The target is a DUF3173 domain-containing protein from Lactobacillaceae, possibly just one domain of it. The binder is an antibody Fv with heavy (HC) and light (LC) chains.

Target sequence: MKKEFVNYKDLRQLGFGDNQARRIIRLAKKKLVEKGYAFYNGKRVGLVPAKAVAEVIGVPFKEDDNF

Starting design: VH: EVQLVQSGAEVKKPGASVKVSCKASGYTFTSYNMHWVRQAPGQGLEWIGGIIPLFGITYYRRKFQGRVTMTADTSTSTVYMELSSLRSEDTAVYYCARQYHILERGLIYLDYWGQGTLVTVSS VL: DVQVTQSPSSLSASVGDRVTITCRSSQSLSEDLYVNSLSWYLHKPGKAPQLLIYDVSKRASGVPDRFSGSGSGTDFTLTISSLQPEDFATYYCLQIRVSSFTFGQGTKVEIK

Modelled complex:
Amino acid sequence: MKKEFVNYKDLRQLGFGDNQARRIIRLAKKKLVEKGYAFYNGKRVGLVPAKAVAEVIGVPFKEDDNF
Amino acid sequence: EVQLVQSGAEVKKPGASVKVSCKASGYTFTSYNMHWVRQAPGQGLEWIGGIIPLFGITYYRRKFQGRVTMTADTSTSTVYMELSSLRSEDTAVYYCARQYHILERGLIYLDYWGQGTLVTVSS
Amino acid sequence: DVQVTQSPSSLSASVGDRVTITCRSSQSLSEDLYVNSLSWYLHKPGKAPQLLIYDVSKRASGVPDRFSGSGSGTDFTLTISSLQPEDFATYYCLQIRVSSFTFGQGTKVEIK
């Protein structure tokens, strides 16, 4: 089972700069709100689904291993 | 048909800047990411960085941070790479390359490349 | 951080030979939530690089079936089953991570 939620610190560890990592999180939250997930409109919400980040950055999220 | 057409060759002096363009056609520009890769004489391919045109998000190889700026103009379907404080070591052919991806299938690779732009840095 | 090493750096072979090129990635990264893709490119002088193999083993459109890719984990292989005169080129593997694209240093294949 892979980590399913990420914050900006996780994105920095993956190689994004601080500003871009925070921007990616904000964009992922915006897309989730547009899809009807009002929880992500909260100012203190810093964790987003890793799959929502994949939609922003165009890099596939790893699926669960079959083994 | 997908095409990436780059701007022409440049000759620059050390300390100058260069801005190379890559005009895309034949696909929905904002649906794909774009990358810049260079090859110096006698060297291999070297990734410089990438841009997500839909959002203007950029990410650069660490050795180029502070010297490279990538931008995208969605109205003209064109990406730009600007490299500043040029040195002779920056003499290379610069390529743009489109990132193809299918998130649901876990597929990602560089499928189409521009023709290359020779940048020569000499005194 | 991530290093990708190709072997050999160059080789000479005859038409009809089986050629094998390897690509090895370091394991220096921490947790990796996103797909770690491996692809192979052909580059001839005066031309743009050309995609040969994506997703480790899948041939791009128009690539002859003498080209095959395999591997897993950190070790990957490009095989040319019967080398042809037009296969003179430099071959690169590419490892794609979230915000990091790393090419191997290249393998120059020369036809005897």
């Amino acid at each position: 089972m892979k980590k399913e939620f990420v914050n900006y610190k996780d994105l920095r560890q993956l190689g994004f700069g601080d500003n871009q990592a925070r921007r990616i999180i904000r964009l992922a939250k915006k897309k989730l709100v547009e899809k009807g997930y009002a929880f992500y409109n909260g100012k203190r919400v810093g964790l987003v689904p890793a799959k929502a980040v994949a939609e922003v950055i165009g890099v596939p999220f790893k699926e669960d291993d079959n083994f | 048909e997908v095409q990436l057409v780059q701007s022409g060759a440049e000759v620059k002096k050390p300390g100058a800047s260069v801005k190379v363009s890559c005009k895309a056609s034949g696909y929905t520009f904002t649906s794909y990411n774009m990358h810049w890769v260079r090859q110096a004489p006698g060297q291999g391919l070297e990734w410089i960085g990438g841009i997500i045109p839909l959002f203007g998000i950029t990410y650069y190889r660490r050795k180029f941070q502070g010297r490279v700026t990538m931008t995208a103009d969605t109205s003209t379907s064109t990406v730009y790479m600007e490299l500043s404080s040029l040195r002779s070591e920056d003499t290379a052919v610069y390529y743009c390359a489109r990132q193809y991806h299918i998130l649901e299938r876990g597929l990602i690779y560089l499928d189409y490349w521009g023709q290359g732009t020779l940048v020569t840095v000499s005194s | 951080d991530v290093q990708v090493t190709q072997s050999p750096s160059s080789l000479s072979a005859s038409v009809g030979d089986r050629v094998t090129i390897t690509c090895r990635s370091s394991q220096s990264l921490s947790e990796d939530l996103y797909v770690n893709s491996l692809s192979w490119y052909l580059h001839k002088p005066g031309k743009a690089p050309q995609l040969l193999i994506y997703d480790v083993s899948k041939r791009a459109s128009g690539v002859p079936d003498r080209f095959s890719g395999s591997g897993s984990g950190t070790d990957f292989t490009l095989t040319i089953s019967s080398l042809q005169p037009e296969d003179f080129a430099t071959y690169y593997c590419l490892q794609i991570r979230v915000s990091s694209f790393t090419f191997g240093q290249g393998t120059k294949v020369e036809i005897k």

The site combines helical residues, including Gln20, Ile24, Ala50 and Val53, with loops around Phe16 and from Gly58 to Lys62. Each chain is numbered sequentially, not by an antibody scheme, and residues without an HC or LC label belong to the target.

All structures and outcomes here are computed, with each verdict coming from a predicted interface rather than an experiment. Every variant is made from and compared with the template, the best design so far.

## LC positions 30 and 33

Q: What do LC p.Ser30Ala and LC p.Leu33Val do together in CDR-L1?

A: The pair is predicted to be harmless, and the template stays. LC position 30 has no stable contact either way. LC Val33 rests against Lys3 and Phe61, as the leucine does, but lacks its backbone hydrogen bond with Lys62. Keeping the nonpolar contact may be enough.

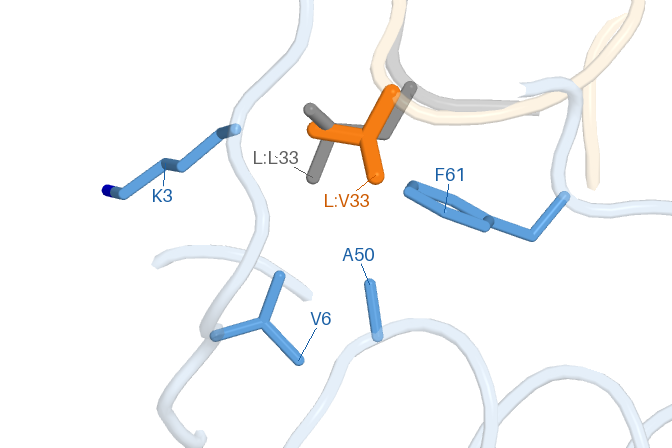
LC p.Leu33Val is shown with the old side chain in gray, the new in orange, and target Lys3, Val6, Ala50 and Phe61 in blue. In every panel, a dashed line is a polar contact in that particular model; the description keeps to bonds found in a majority of the models.

## LC position 34

Q: How does LC p.Tyr34Leu fare in CDR-L1?

A: It ranks lower and is dropped. The tyrosine nestles among Leu14, Ala50, Val53, Ala54, Val59 and Phe61, and hydrogen-bonds to the Ala50 backbone. The variant cannot be placed reliably, but leucine probably fills this hydrophobic pocket less well, and it has no hydroxyl to offer.

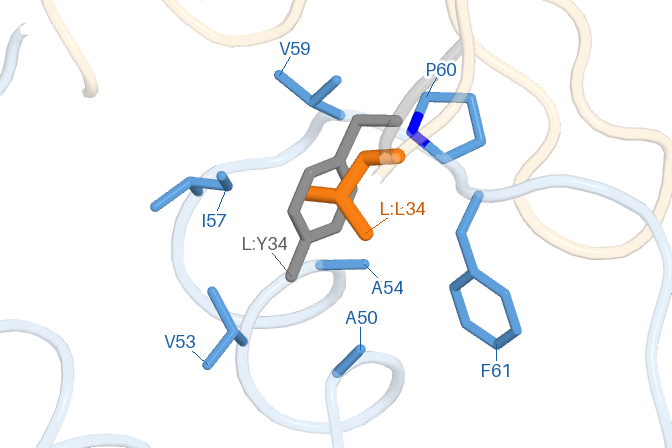
LC p.Tyr34Leu appears with target Ala50, Val53, Ala54, Val59 and Phe61.

## HC positions 33 and 103

Q: What follows from HC p.Asn33Leu in CDR-H1 with HC p.Leu103Thr in CDR-H3?

A: The modelled interface deteriorates sharply, so neither is kept. In the template, HC Asn33 hydrogen-bonds to the Ile57 backbone, while HC Leu103 lies against Glu55, Gly58, Val59 and Pro60. The variant's binding geometry is uncertain. Losing a polar bond and shrinking a hydrophobic contact could both matter, but their shares cannot be separated.

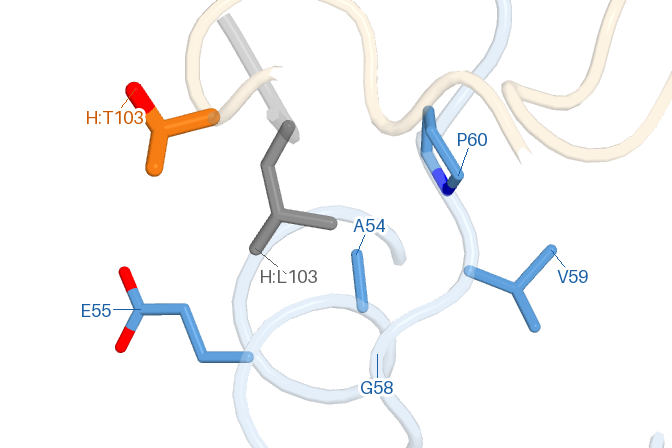
HC p.Leu103Thr is overlaid on the template's pose, with target Glu55, Gly58, Val59 and Pro60.

## LC position 99

Q: What is the effect of LC p.Ser99Asp in CDR-L3?

A: Predicted binding is reduced, and the serine stays. It hydrogen-bonds to the Leu14 backbone and touches Phe16. No dependable arrangement emerges for the aspartate variant, though a negative charge plausibly sits poorly beside a backbone carbonyl and an aromatic ring.

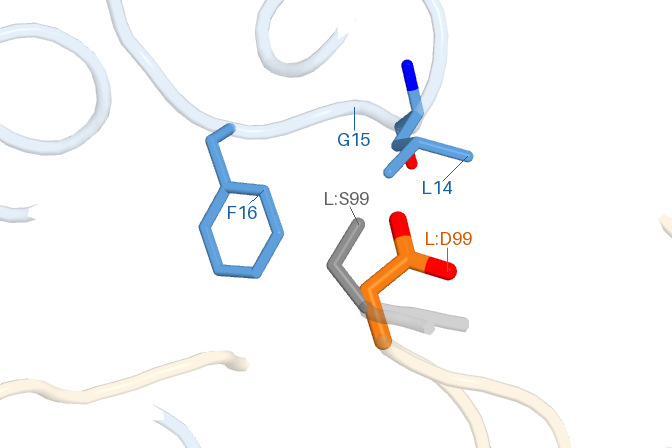
LC p.Ser99Asp is drawn with target Leu14, Gly15 and Phe16.

## HC position 106

Q: What happens with HC p.Gly106Lys in CDR-H3?

A: The modelled interface improves, and this variant becomes the template. Glycine only grazes Pro60, whereas lysine hydrogen-bonds to the Phe61 backbone and forms a salt bridge with Asp64. Its long, positively charged side chain appears to reach polar partners that glycine cannot.

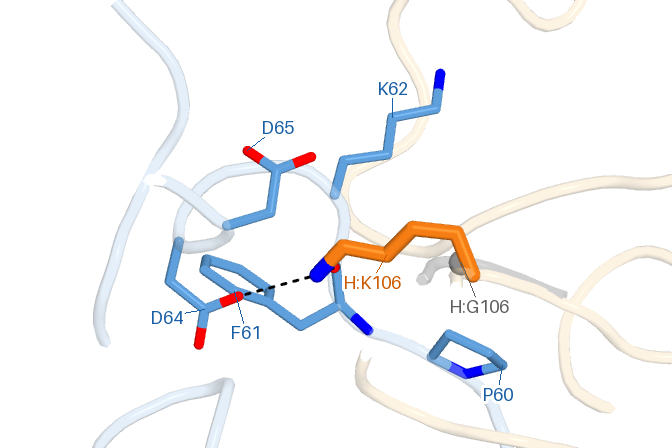
HC p.Gly106Lys is shown with target Pro60, Phe61 and Asp64.

## LC position 32

Q: How does LC p.Asp32Gly in CDR-L1 compare?

A: It is expected to help and is carried forward. The aspartate makes only marginal contact with Lys2 and Lys62, while the glycine backbone hydrogen-bonds to Lys62. Next door, LC Leu33 trades contacts with Lys3 and Ala50 for Glu4. Glycine's flexibility may let the loop settle closer to the target.

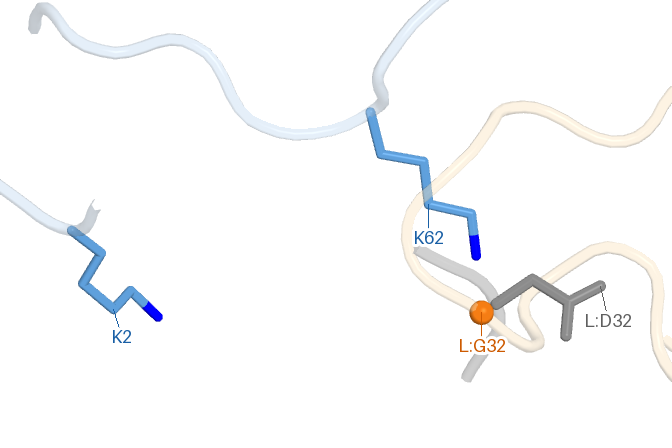
LC p.Asp32Gly appears with target Lys2 and Lys62.

## LC position 33

Q: What does LC p.Leu33Pro do in the same loop?

A: It is predicted to be harmful, so leucine remains. Proline preserves the backbone hydrogen bond with Lys62 but gives up the packing against Glu4 and Phe61. The tolerated valine variant keeps Phe61 and loses the bond, which suggests that side-chain packing matters more here.

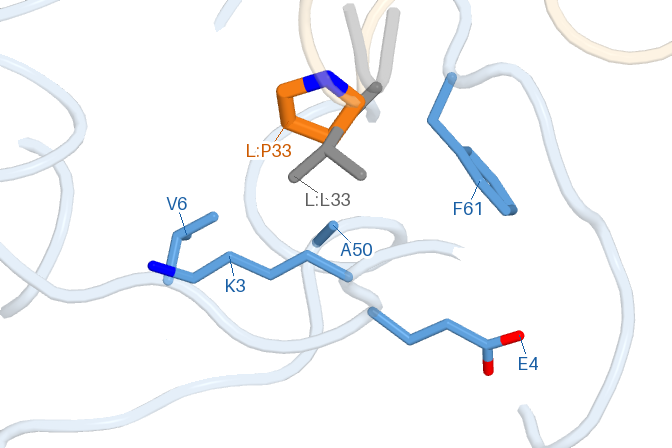
LC p.Leu33Pro is drawn with target Lys3, Glu4 and Phe61.

## HC position 59

Q: Where does HC p.Tyr59Trp in CDR-H2 rank?

A: It ranks lower than the template and is set aside. Both aromatic side chains lean on Phe16, so the contacts do not explain the difference.

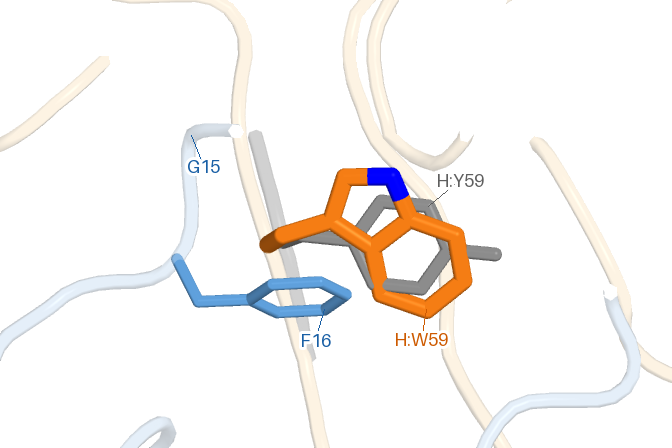
HC p.Tyr59Trp is shown with target Gly15 and Phe16.

## HC position 102 and LC position 99

Q: What comes of pairing HC p.Ile102Asp in CDR-H3 with LC p.Ser99Thr in CDR-L3?

A: Predicted binding is improved, and both mutations enter the template. HC position 102 merely brushes Pro60 before and after. LC Thr99 keeps the Leu14 backbone bond and the Phe16 contact and adds Gly15, while HC Leu103 loses touch with Gly58. Unlike aspartate, threonine retains a neutral hydroxyl, and its extra methyl may tighten the fit. Still, neither mutation is tested alone, so neither can take the credit.

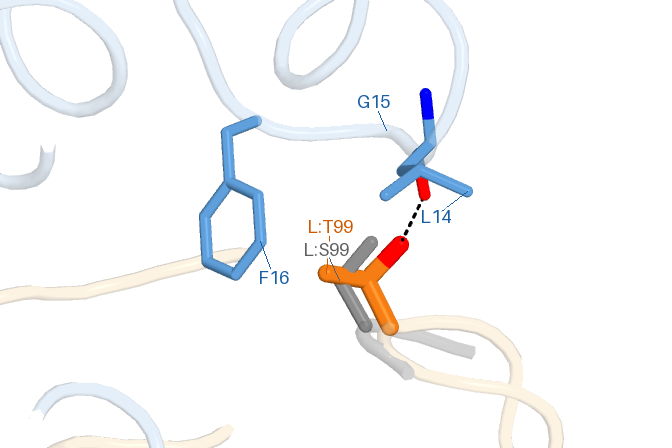
LC p.Ser99Thr appears with target Leu14, Gly15 and Phe16.

## HC position 57 and LC position 34

Q: How do HC p.Ile57Leu in CDR-H2 and LC p.Tyr34Arg in CDR-L1 fare together?

A: They are expected to hurt greatly and are discarded. HC Leu57 meets Gln20 and Ile24, as the isoleucine does. LC Arg34 loses the tyrosine's pocket contacts and only skims Pro60, Phe61 and Lys62. The backbone bonds from LC positions 30 to 32 to Lys62 also vanish, although LC Val35 gains contact with Val59 and LC Val98 with Phe61. A charge unsuited to a hydrophobic pocket is the likelier cause, but the pairing leaves that unproven.

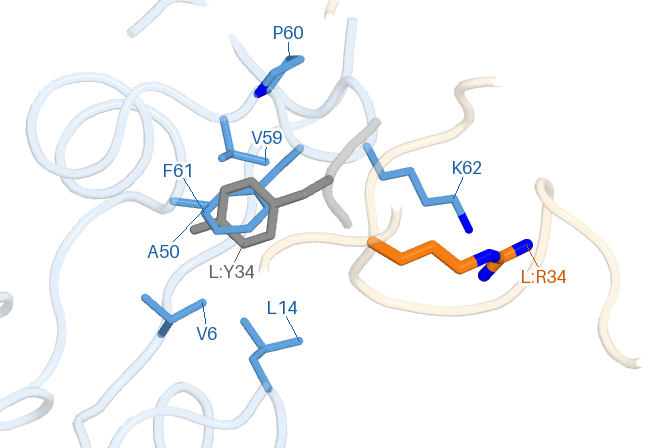
LC p.Tyr34Arg is drawn with target Leu14, Ala50, Pro60, Phe61 and Lys62.

## HC position 55 and LC position 32

Q: What results from HC p.Phe55Asn in CDR-H2 plus LC p.Gly32Arg in CDR-L1?

A: The modelled interface deteriorates, and the template stands. HC Asn55 retains the backbone bond to Arg23 and the Leu27 contact, but replaces packing against Val56 with a hydrogen bond to its backbone. LC Arg32 exchanges the Lys62 bond for a salt bridge with Glu4, bringing its positive charge close to Lys2.

Elsewhere, LC Tyr34 loses its hold on Ala50 and Val53. New contacts join HC Leu103 to Val59 and LC Val35 to Phe61, and HC Glu104 forms a salt bridge with Lys51. Lost packing and charge repulsion may outweigh these gains, though the blame cannot be divided.

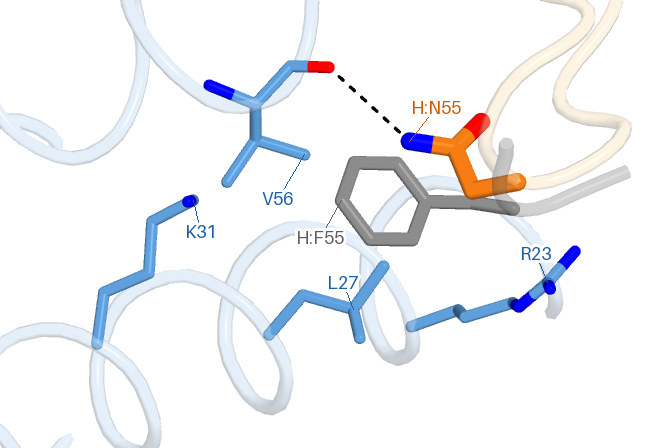
HC p.Phe55Asn is shown with target Arg23, Leu27, Lys31 and Val56.

## LC position 29

Q: What does LC p.Leu29Tyr do in CDR-L1?

A: Predicted binding is essentially unchanged, and the mutation is not adopted. Either residue scarcely reaches Lys62, so the ring probably has little to engage.

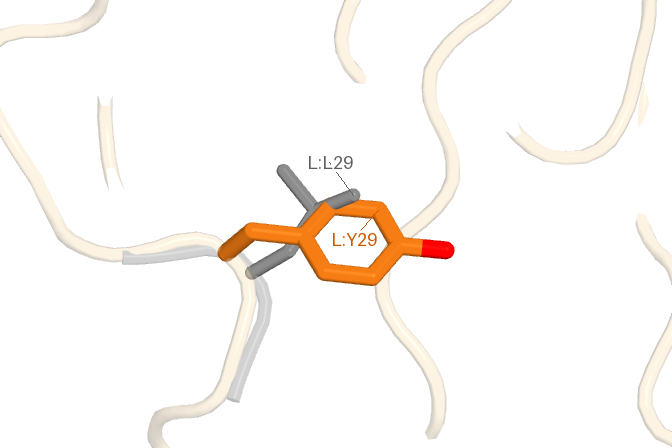
LC p.Leu29Tyr appears with no target residue near enough to draw.

## HC position 101

Q: How does HC p.His101Tyr in CDR-H3 compare?

A: It ranks about level, and histidine is retained. Tyrosine still sits against Gly58 but lacks the histidine's hydrogen bond to that residue's backbone. The bond therefore seems dispensable, at least with another ring in place.

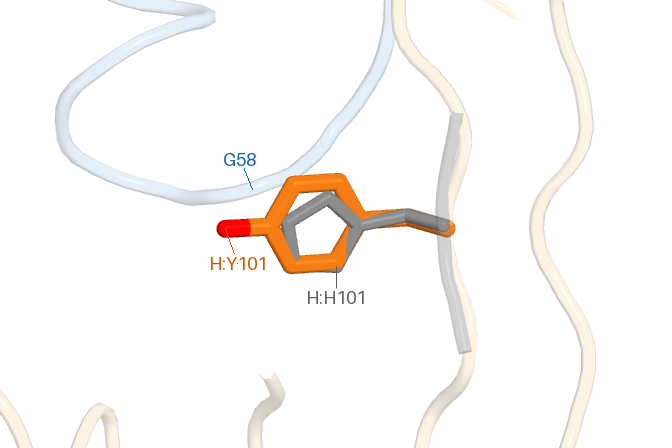
HC p.His101Tyr is drawn with target Gly58.

## HC position 106 again

Q: What is the effect of HC p.Lys106Ile in CDR-H3?

A: This mutation is expected to hurt, and lysine stays. In this template the lysine hydrogen-bonds to the Phe61 backbone, whereas isoleucine only rests against Glu63. Neither glycine nor isoleucine makes that bond, which points to the value of a long hydrogen-bond donor.

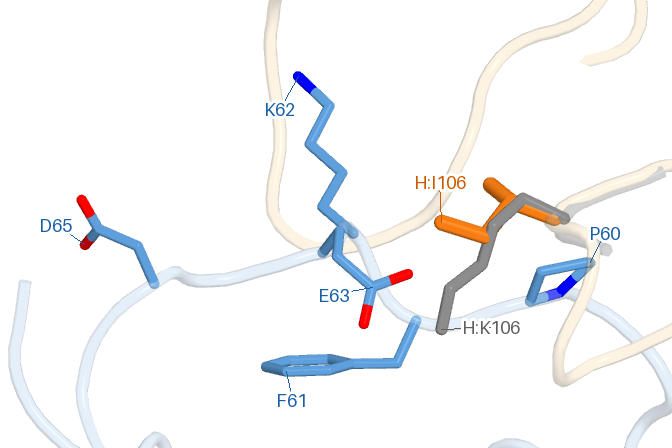
HC p.Lys106Ile is shown with target Pro60, Phe61 and Glu63.

## LC positions 29 and 30

Q: What happens when LC p.Leu29Ile accompanies LC p.Ser30Arg in CDR-L1?

A: The combination is predicted to be harmless but brings no gain, so the template is kept. LC position 29 remains at the fringe of Lys62, and LC Arg30 preserves the serine's backbone bond to it, which presumably needs no particular side chain. LC Leu33 loses its Phe61 contact without evident cost, so that contact alone seems not to be decisive.

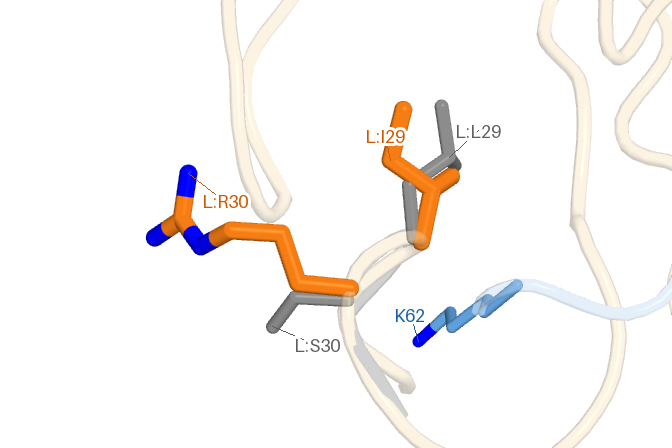
LC p.Ser30Arg and LC p.Leu29Ile appear with target Lys62.

## The resulting design

Q: Which design ranks highest overall?

A: It carries HC p.Ile102Asp, HC p.Gly106Lys, LC p.Asp32Gly and LC p.Ser99Thr. It ranks far higher than the start, and its interface is predicted with confidence.

Final sequence: VH: EVQLVQSGAEVKKPGASVKVSCKASGYTFTSYNMHWVRQAPGQGLEWIGGIIPLFGITYYRRKFQGRVTMTADTSTSTVYMELSSLRSEDTAVYYCARQYHDLERKLIYLDYWGQGTLVTVSS VL: DVQVTQSPSSLSASVGDRVTITCRSSQSLSEGLYVNSLSWYLHKPGKAPQLLIYDVSKRASGVPDRFSGSGSGTDFTLTISSLQPEDFATYYCLQIRVTSFTFGQGTKVEIK

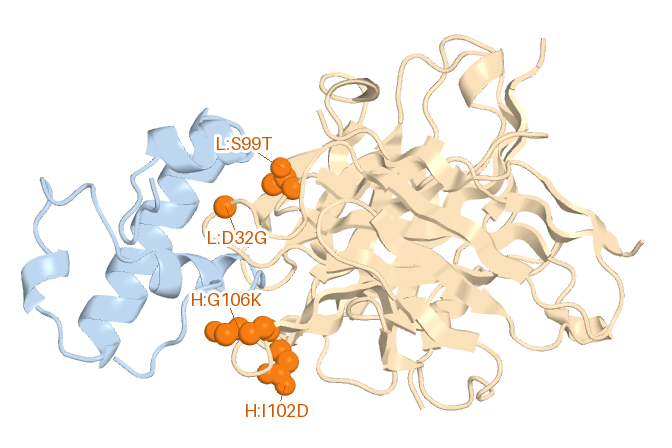
The whole final complex shows the target in pale blue and the binder in pale orange, with side chains that differ from the start as orange spheres.

## Design lessons

Q: What does this target want from a binder?

A: The predictions favor hydrophobic packing combined with hydrogen bonds to the target's backbone. LC Tyr34 supplies both in the pocket around Ala50. Nearby, they favor glycine at LC 32, in a loop whose backbone binds Pro60 and Lys62, and leucine or valine at LC 33. A small hydroxyl-bearing residue suits LC 99, and lysine at HC 106 reaches the Phe61 backbone, a bond that persists in the final model while the Asp64 salt bridge does not.

The favored design also keeps HC Tyr59 against Phe16. HC Asn33 supplies a polar contact, and HC Phe55 and HC Leu103 nonpolar ones, though these three are tested only in paired mutations. LC 29, LC 30 and HC 101 tolerate the changes tried.

The predictions disfavor leucine at LC 34, proline at LC 33, aspartate at LC 99, tryptophan at HC 59 and isoleucine at HC 106. With less certainty, the paired variants also argue against arginine at LC 32 or LC 34.